The target was UPF0352 protein HD_1515 from Haemophilus ducreyi.

Target sequence: MAKQSKYQSKQFEQLSYDLITILEKHKAPVDLSIMALGNLVSNILLENIQTETQRMVLADTFSTALKNSLKAR

Starting antibody Fv: VH: QVQLVQSGAEVKKPGASVKVSCKASGYTSTKYNINWMRQAPGQGLEWMGWISPKNGGTTYADKFQGRVTFTLDTSISTAYMELSRLRSDDTAVYYCAREDYDLPFLGLDYWGQGTLVTVSS VL: DVVMTQSPLSLPVTLGQPASISCRSSQSLGEEFFFIELHWYLQKPGQSPQLLIYLVKNRDSGVPDRFSGSGSGTDFTLKISRVEAEDVGVYYCMQDNFLPYTFGQGTKLEIK

Folding the sequences together gives this model.
């Protein structure tokens, strides 16, 4: 049986490409890019997660996932 | 208070069909998918698929494709699972559980009480 | 399908002692996705399963801090620092990174 991702990978790839394209359009340096992306993650969590407790859990989970992805190189 | 209340136990003959209901209360039903699992006596849990009240979309585990149908009655916040061409090895407790539609990585946080379906000749 | 393999399948424990449950996946969780969607459920005798730990290590609301989860890749662990009588039941790991969602076989924890 073929395994199937829960998330549609083509949609994820297109969104990732569009985000990179926007950063390139603005000629965003690394520090501006990280600042903008961090602010967007914060705003998404504030708008979609009702409790501070769960927002902090997701922030910690995001941080852990980021550190793990940096180690896999 | 979030609740998923399922219909009562069923006894069926092989070859028949069964339809189990799962009534949601205490939350906005379009924010959560309803997943269906089953557990044969003395056995572990098996995922059957999900239905989304937000868009009516369904996903069925390949093992059940063609035998199971998920439906909704949004007017009474109720999801249904119908399993056809029953066999004795379909004897199990069937569970519904909710999954956040927008944040589906948070797990299945509330489960129904379970519905025993017994298939015997 | 991603196969989730738990060990041990039976876990008799003396009250107040630690317990540890292993869960291994047949393929790495999280490589294609930012989050490792590995969860733990407890099914107490006569009850439906209840969410215990989500996203490897995060306790659901009301879960005591004696429960902890860890792991990455294919290897995951649930630990109970001091087992209490209310912890009796069957523990399941579960992944929902891939379809179909799959559960481990369960680990029955009982007081000896």
């Amino acid at each position: 049986m073929a395994k199937q991702s829960k998330y549609q990978s083509k949609q994820f790839e297109q969104l990732s490409y569009d985000l990179i394209t926007i950063l390139e359009k603005h000629k965003a340096p690394v520090d501006l890019s990280i600042m903008a992306l961090g602010n967007l993650v914060s705003n998404i969590l504030l708008e979609n997660i009702q409790t501070e407790t769960q927002r902090m859990v997701l922030a910690d989970t995001f941080s852990t996932a980021l550190k793990n992805s940096l180690k896999a190189r | 208070q979030v609740q998923l209340v399922q219909s009562g136990a069923e006894v069926k003959k092989p070859g028949a069909s069964v339809k189990v209901s799962c009534k949601a209360s205490g939350y906005t039903s379009t924010k959560y998918n309803i997943n269906w699992m089953r557990q044969a006596p003395g056995q572990g849990l098996e995922w059957m698929g999900w239905i989304s009240p937000k868009n009516g979309g369904t996903t069925y585990a390949d093992k059940f494709q063609g035998r199971v149908t998920f439906t909704l009655d949004t007017s009474i916040s109720t999801a249904y699972m119908e399993l056809s061409r029953l066999r004795s090895d379909d004897t199990a407790v069937y569970y519904c559980a909710r999954e956040d539609y927008d944040l589906p990585f948070l797990g299945l946080d509330y489960w129904g009480q379970g519905t025993l379906v017994t298939v015997s000749s | 399908d991603v196969v989730m393999t738990q060990s041990p399948l039976s876990l008799p424990v003396t009250l107040g002692q630690p317990a540890s449950i292993s869960c291994r996946s047949s393929q790495s969780l999280g490589e294609e996705f930012f989050f490792i969607e590995l969860h733990w459920y407890l099914q107490k005798p006569g009850q439906s399963p209840q969410l215990l730990i989500y996203l490897v290590k995060n306790r659901d609301s009301g879960v005591p801090d004696r429960f902890s989860g860890s792991g990455s890749g294919t290897d995951f662990t649930l630990k109970i620092s001091r087992v209490e009588a209310e912890d009796v039941g069957v523990y399941y790991c579960m992944q929902d990174n891939f379809l179909p969602y799959t559960f481990g076989q369960g680990t029955k924890l009982e007081i000896k």

All structures and outcomes here were computed rather than measured, so real binding may differ.

The first trial changed heavy Leu106 to Phe, numbering sequentially along each chain. The leucine sat in CDR-H3, against the target's Leu58. This replacement was expected to help, and it was carried forward. The phenylalanine kept that contact and also reached target Gln54, probably because its broader ring covered more of the helix. Elsewhere, light Phe33 moved from target Ser5 and Tyr7 to the helical residues Phe62 and Ala65.

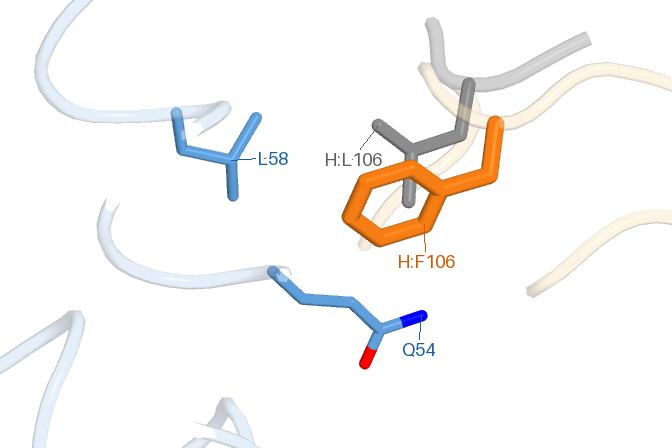
Heavy Leu106 to Phe, with the old side chain in gray, the new one in orange, and target Gln54 and Leu58 in blue. In every panel, a dashed line is a polar contact in that particular model; some don't hold up in repeat predictions, and the text doesn't count them.

The second trial changed light Gln27 to Glu in CDR-L1, where the glutamine rested against target Lys3. It was expected to make little difference and was not kept. The glutamate found no steady partner, while Lys3 formed a salt bridge with light Glu31. Placing an acid near a lysine apparently did not ensure that they would pair.

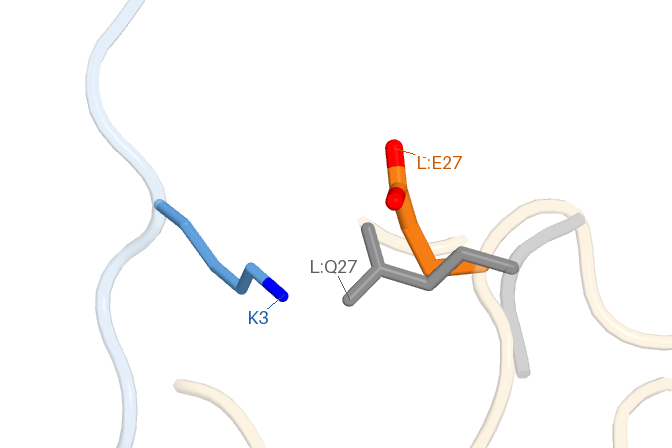
Light Gln27 to Glu, shown with target Lys3.

The third trial combined light Glu32 to Leu in CDR-L1 with light Val56 to Ile in CDR-L2. The glutamate had only grazed target Gln8 and Ser69, and the valine had no consistent target contact. Together they were expected to help, and both joined the best design so far. The leucine settled against target Gln8, while the isoleucine stayed out of the interface. Better packing at Gln8 or firmer support within the antibody could have contributed, but neither replacement was tested alone.

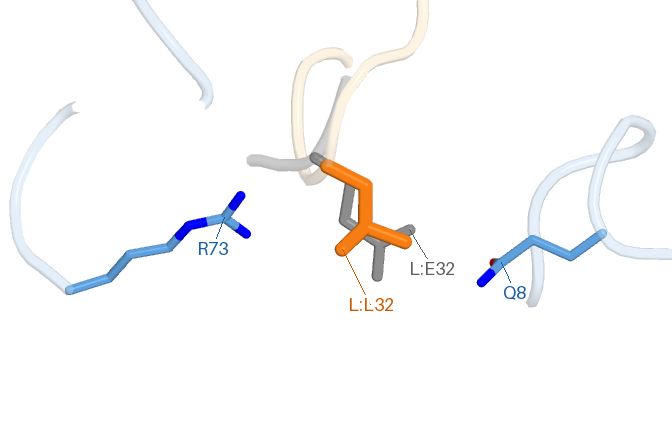
Light Glu32 to Leu, with target Gln8 and Arg73.

Next came light Leu32 to Trp and light Glu37 to Tyr, both in CDR-L1. The leucine touched target Gln8, while the glutamate formed a salt bridge with target Lys6 and lay against Tyr7, to which it also hydrogen-bonded. The pair was expected to hurt. The pose shifted, with the tryptophan meeting target Arg73 and the tyrosine meeting Lys3. Added bulk and the lost charge pairing were both plausible causes.

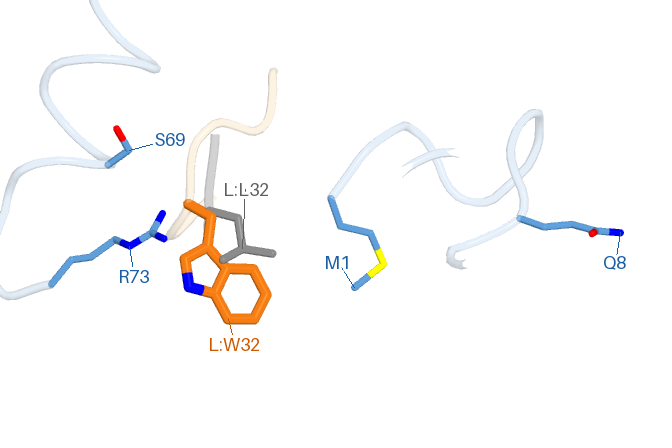
Light Leu32 to Trp, with target Met1, Gln8, Ser69 and Arg73.

The fifth trial changed heavy Phe105 to Ile in CDR-H3 and light Phe33 to Ile in CDR-L1. The heavy ring touched target Leu58, and the light ring covered target Phe62, Ala65 and Leu66. This was expected to hurt badly. Heavy Ile105 still reached Leu58, but light Ile33 left the helix for target Ser5. Losing that ring from the hydrophobic patch may have mattered, though the heavy replacement could have shared the blame.

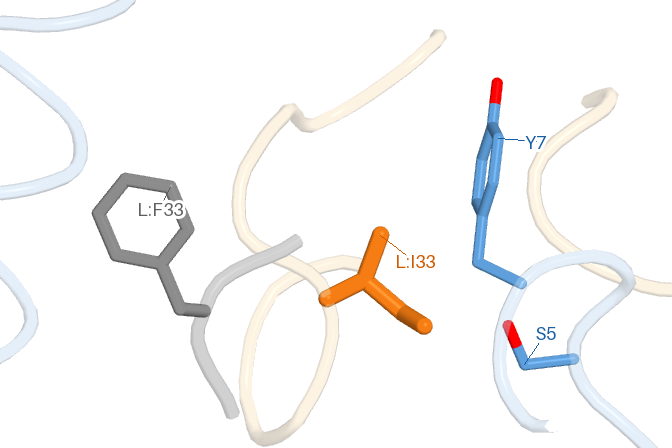
Light Phe33 to Ile, with target Ser5 and Tyr7 and the old binder laid onto the new pose.

In the sixth trial, light Phe33 to Tyr accompanied light Asn97 to Ser in CDR-L3. The phenylalanine lay on that same patch, and the asparagine shared a backbone hydrogen bond with target Lys6. These replacements were expected to hurt a great deal. Serine preserved the bond, but the pose shifted and the tyrosine ended up against target Phe12. Its hydroxyl may have suited the nonpolar patch poorly, although its effect was not isolated.

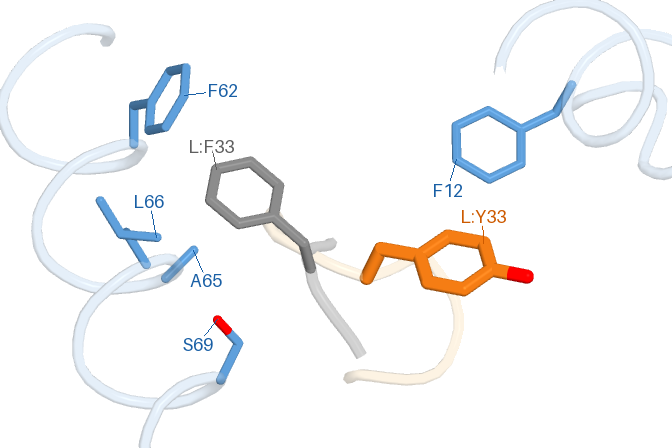
Light Phe33 to Tyr, with target Phe12, Phe62, Ala65, Leu66 and Ser69.

The seventh trial paired heavy Pro104 to Trp in CDR-H3 with light Tyr101 to Asp in CDR-L3. The proline brushed target Lys6 and Tyr7, and the binder's tyrosine hydrogen-bonded to Lys6. The combination was expected to hurt severely. The tryptophan did lie against Lys6 and Tyr7, and the aspartate formed a salt bridge with Lys6, but light Phe34 lost target Ser5 and Gln8. The new contacts may have come at the expense of the surrounding fit.

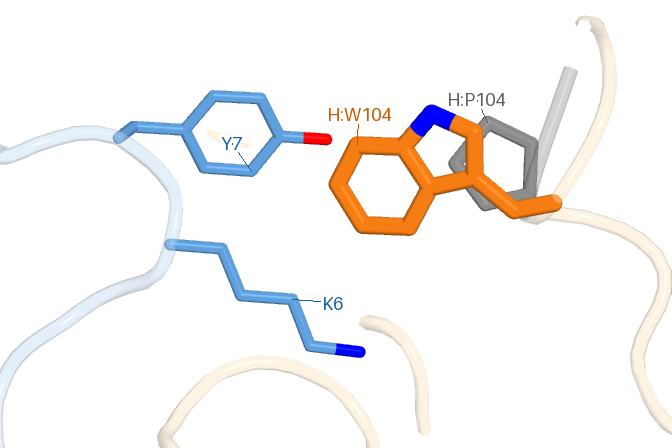
Heavy Pro104 to Trp, with target Lys6 and Tyr7.

Heavy Pro104 to Phe was then tried alone, again replacing the proline that skimmed target Lys6 and Tyr7. It was expected to hurt. The ring leaned on Lys6, while light Gln27 lost its hydrogen bond to the backbone of target Lys3 and light Phe34 lost target Ser5. A bulky aromatic here seemed to disturb how the target's N-terminal loop lay across the light chain.

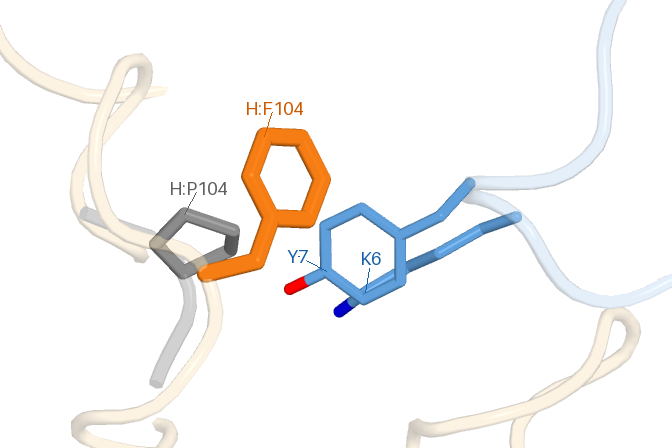
Heavy Pro104 to Phe, with target Lys6 and Tyr7.

The ninth trial changed heavy Phe106 to Leu, exchanging the ring on target Gln54 and Leu58 for the original residue. Going back was expected to hurt. Leucine made only glancing contact with either partner. This agreed with the first trial and suggested that the ring's extra reach mattered at this part of the helix.

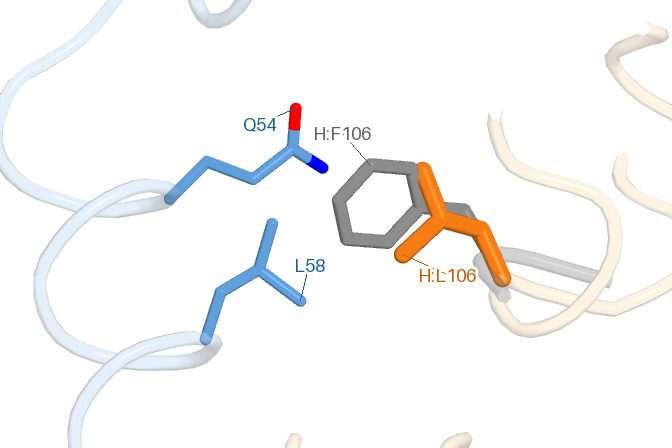
Heavy Phe106 to Leu, with target Gln54 and Leu58.

The tenth trial, light Glu37 to Asp, shortened the acid that engaged target Lys6 and Tyr7. The replacement was expected to hurt. Aspartate kept the salt bridge, the hydrogen bond and the packing, so its own contacts did not explain the result. Reaching the same partners with a shorter side chain may have displaced the target's loop, since light Gln27, Phe34 and Phe98 all lost contacts there.

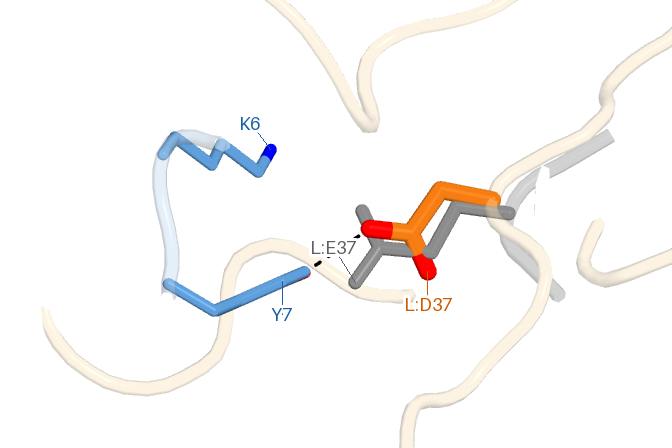
Light Glu37 to Asp, with target Lys6 and Tyr7.

Heavy Pro104 to Glu followed, putting an acid where the proline had faintly touched target Lys6 and Tyr7. It was expected neither to help nor to hurt, so the proline stayed. The glutamate formed a salt bridge with Lys6 and left the other contacts intact. That lysine already had acidic partners, and another may only have repaid the cost of taking a charge out of water.

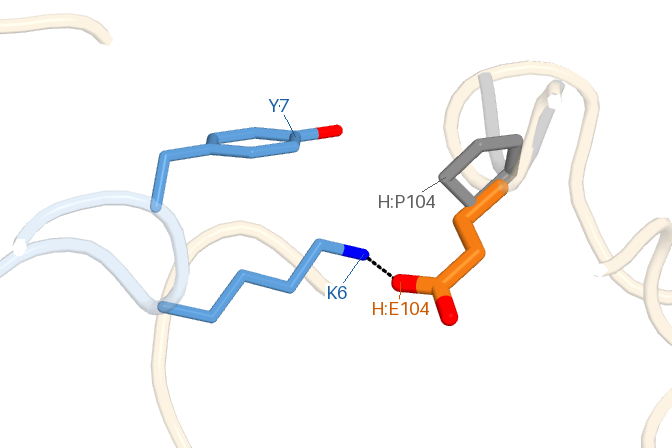
Heavy Pro104 to Glu, with target Lys6 and Tyr7.

The twelfth trial changed light Glu37 to Trp, at the position that paired with target Lys6 and hydrogen-bonded to Tyr7. This one was expected to hurt greatly. Tryptophan still lay against Tyr7 but made neither polar interaction, and light Phe34 came away from target Ser5, Tyr7 and Phe12. A large ring was apparently no substitute for a well-placed carboxylate.

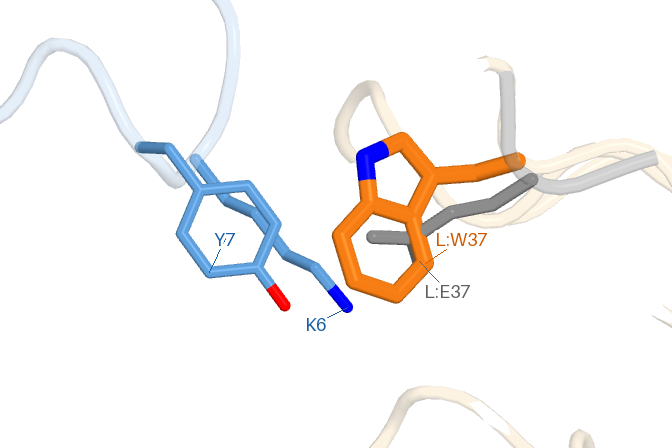
Light Glu37 to Trp, with target Lys6 and Tyr7.

Light Leu32 to Glu and light Asn97 to Ser made up the thirteenth trial. The leucine rested on target Gln8, and the asparagine's backbone bonded to that of target Lys6. The two were expected to hurt. The restored glutamate hydrogen-bonded to Gln8 and serine kept the backbone bond, but light Phe98 lost target Lys3 and Gln4. The result fitted a preference for leucine at light position 32, a cost from the serine, or both.

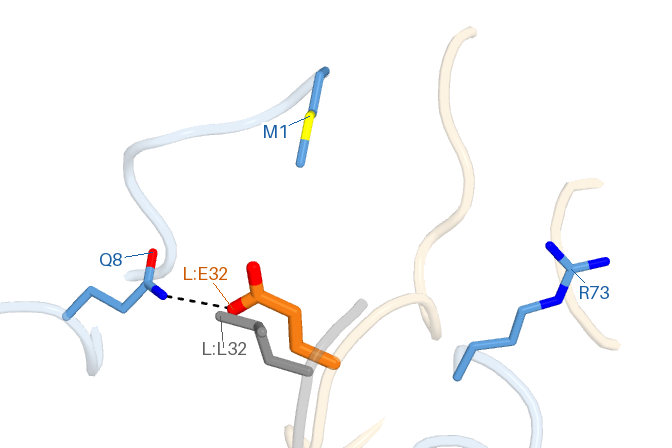
Light Leu32 to Glu, with target Met1, Gln8 and Arg73.

The fourteenth trial changed light Asp96 to Asn in CDR-L3. The aspartate held target Lys6 through a salt bridge and a hydrogen bond from its own backbone. The replacement was expected to help slightly, and it became part of the best design so far. Asparagine kept the backbone bond and gave up the salt bridge. With light Glu37 already pairing with Lys6, a neutral residue may have been easier to bury, though the contacts alone did not explain the small gain.

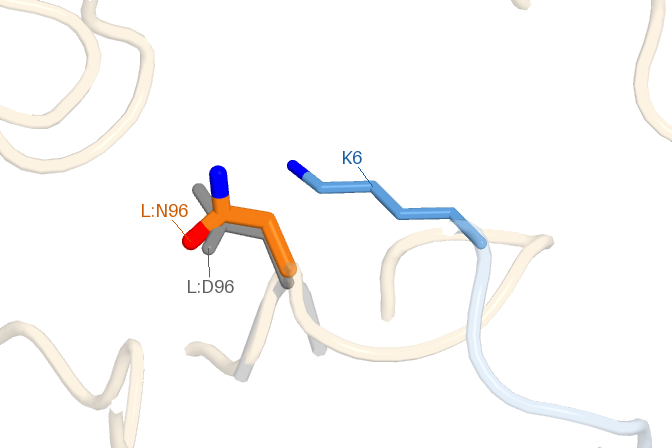
Light Asp96 to Asn, with target Lys6.

The next trial joined heavy Phe106 to Asn with light Phe34 to Asp. The heavy ring contacted target Gln54 and Leu58, while the light ring, in CDR-L1, nestled among target Ser5, Tyr7, Gln8 and Phe12. Making both polar was expected to hurt. The asparagine scarcely reached the helix, and the aspartate hydrogen-bonded to Ser5 and touched Tyr7 but lost Gln8 and Phe12. The new bond probably could not offset the combined loss of aromatic surface.

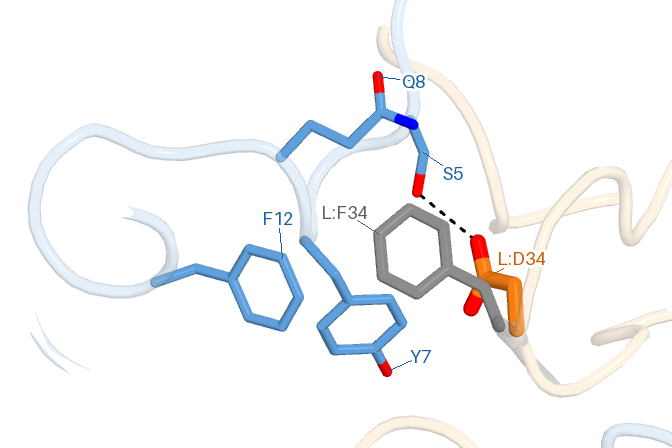
Light Phe34 to Asp, with target Ser5, Tyr7, Gln8 and Phe12.

In the sixteenth trial, light Glu37 to Lys reversed the charge of the side chain that held target Lys6 and Tyr7. It was expected to hurt severely. The pose was too uncertain for any new contacts to be described. Repulsion between the incoming lysine and target Lys6 was a reasonable explanation.

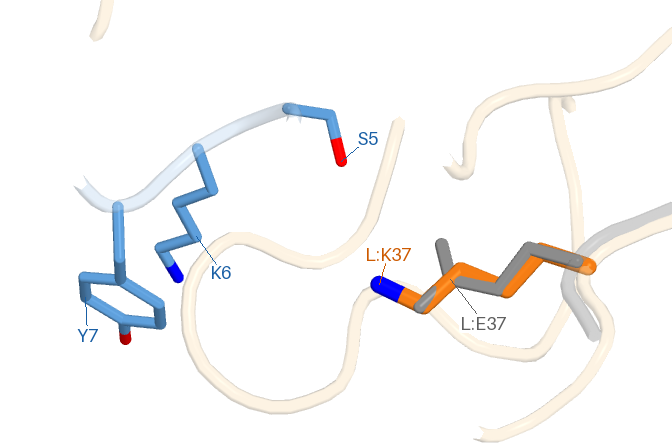
Light Glu37 to Lys, with target Ser5, Lys6 and Tyr7.

The seventeenth trial changed light Tyr54 to Thr in the framework and light Leu55 to Ile in CDR-L2. The tyrosine sat against target Val57, and the leucine only skirted target Val57, Leu58 and Thr61. Together, the replacements were expected to hurt. Isoleucine made firmer contact with Thr61, but threonine had no lasting hold on the target. Uncovering Val57 may have outweighed anything gained next door.

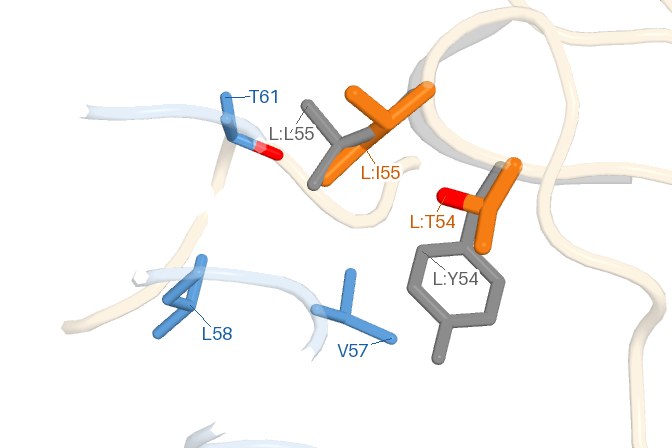
Light Leu55 to Ile and light Tyr54 to Thr, with target Val57, Leu58 and Thr61.

Heavy Leu103 to Met in CDR-H3 was then tried with light Phe34 to His. The leucine touched target Ile49, and the phenylalanine met target Ser5, Tyr7, Gln8 and Phe12. This pair was expected to hurt slightly. Methionine retained Ile49, while histidine stayed against Ser5 and Gln8 and added a hydrogen bond to Ser5, but lost Tyr7 and Phe12. Both roughly resembled the old residues in size, which may have limited the cost.

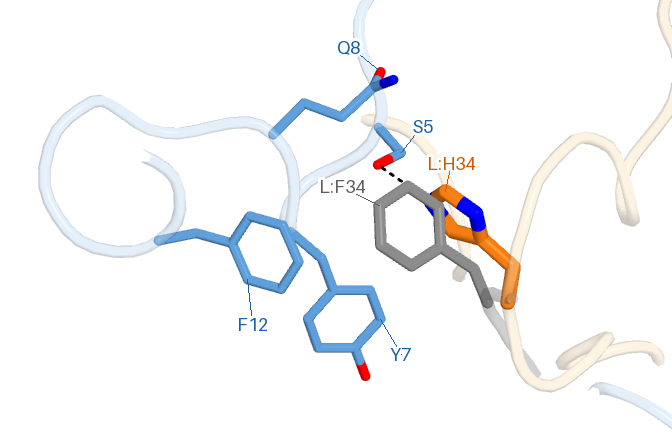
Light Phe34 to His, with target Ser5, Tyr7, Gln8 and Phe12.

The nineteenth trial changed light Phe35 to Ala in CDR-L1, where the ring spanned target Thr61, Phe62 and Ala65. Removing it was expected to hurt a great deal. Alanine touched only Phe62, and light Phe33 also lost its hold on target Phe62, Ala65 and Leu66. Light Phe35 therefore seemed both to cover the helix and to keep a nearby ring in position.

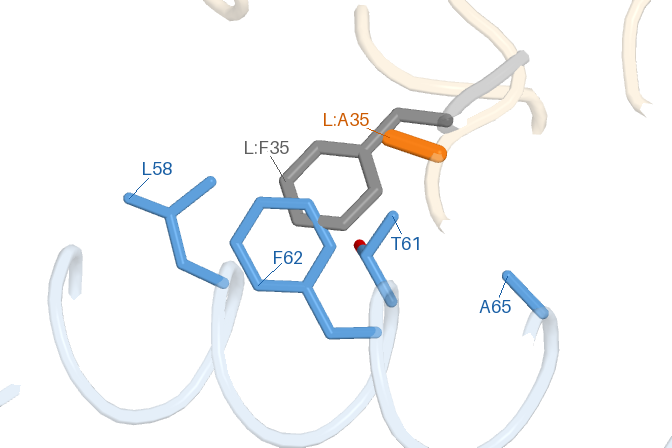
Light Phe35 to Ala, with target Leu58, Thr61, Phe62 and Ala65.

The best design overall came from the fourteenth trial and carried heavy Leu106 to Phe, light Glu32 to Leu, light Val56 to Ile and light Asp96 to Asn. Relative to the start, these were together expected to help greatly, with moderate confidence in the predicted interface.

Final design: VH: QVQLVQSGAEVKKPGASVKVSCKASGYTSTKYNINWMRQAPGQGLEWMGWISPKNGGTTYADKFQGRVTFTLDTSISTAYMELSRLRSDDTAVYYCAREDYDLPFFGLDYWGQGTLVTVSS VL: DVVMTQSPLSLPVTLGQPASISCRSSQSLGELFFFIELHWYLQKPGQSPQLLIYLIKNRDSGVPDRFSGSGSGTDFTLKISRVEAEDVGVYYCMQNNFLPYTFGQGTKLEIK

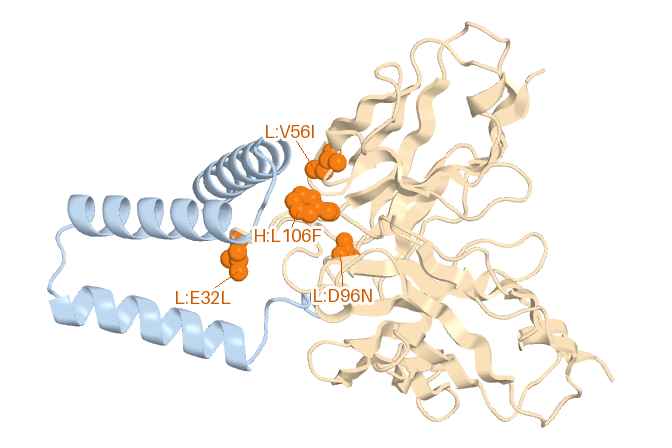
The final complex, with the target in pale blue, the binder in pale orange and the side chains that differ from the start as orange spheres.

The predictions favored a binder that covered the target's helical face with aromatic rings: heavy Phe106 at target Gln54 and Leu58, and light Phe33 and Phe35 across target Thr61, Phe62, Ala65 and Leu66. Single replacements supported heavy Phe106 and light Phe35. The case for light Phe33 rested on paired replacements, as did those for light Tyr54 at target Val57, light Leu32 at target Gln8, and light Phe34 between the target's N-terminal loop and its Phe12.

At target Lys6 and Tyr7, the predictions favored glutamate at light position 37 over a shorter acid, an aromatic or a positive charge. Around it, the best design kept the hydrogen bonds from CDR-L3, with a slight preference for neutral asparagine at light position 96. The things to avoid were shrinking the interface rings or making them polar, putting a bulky aromatic at heavy position 104, and counting on extra salt bridges to target Lys6, which brought no predicted gain.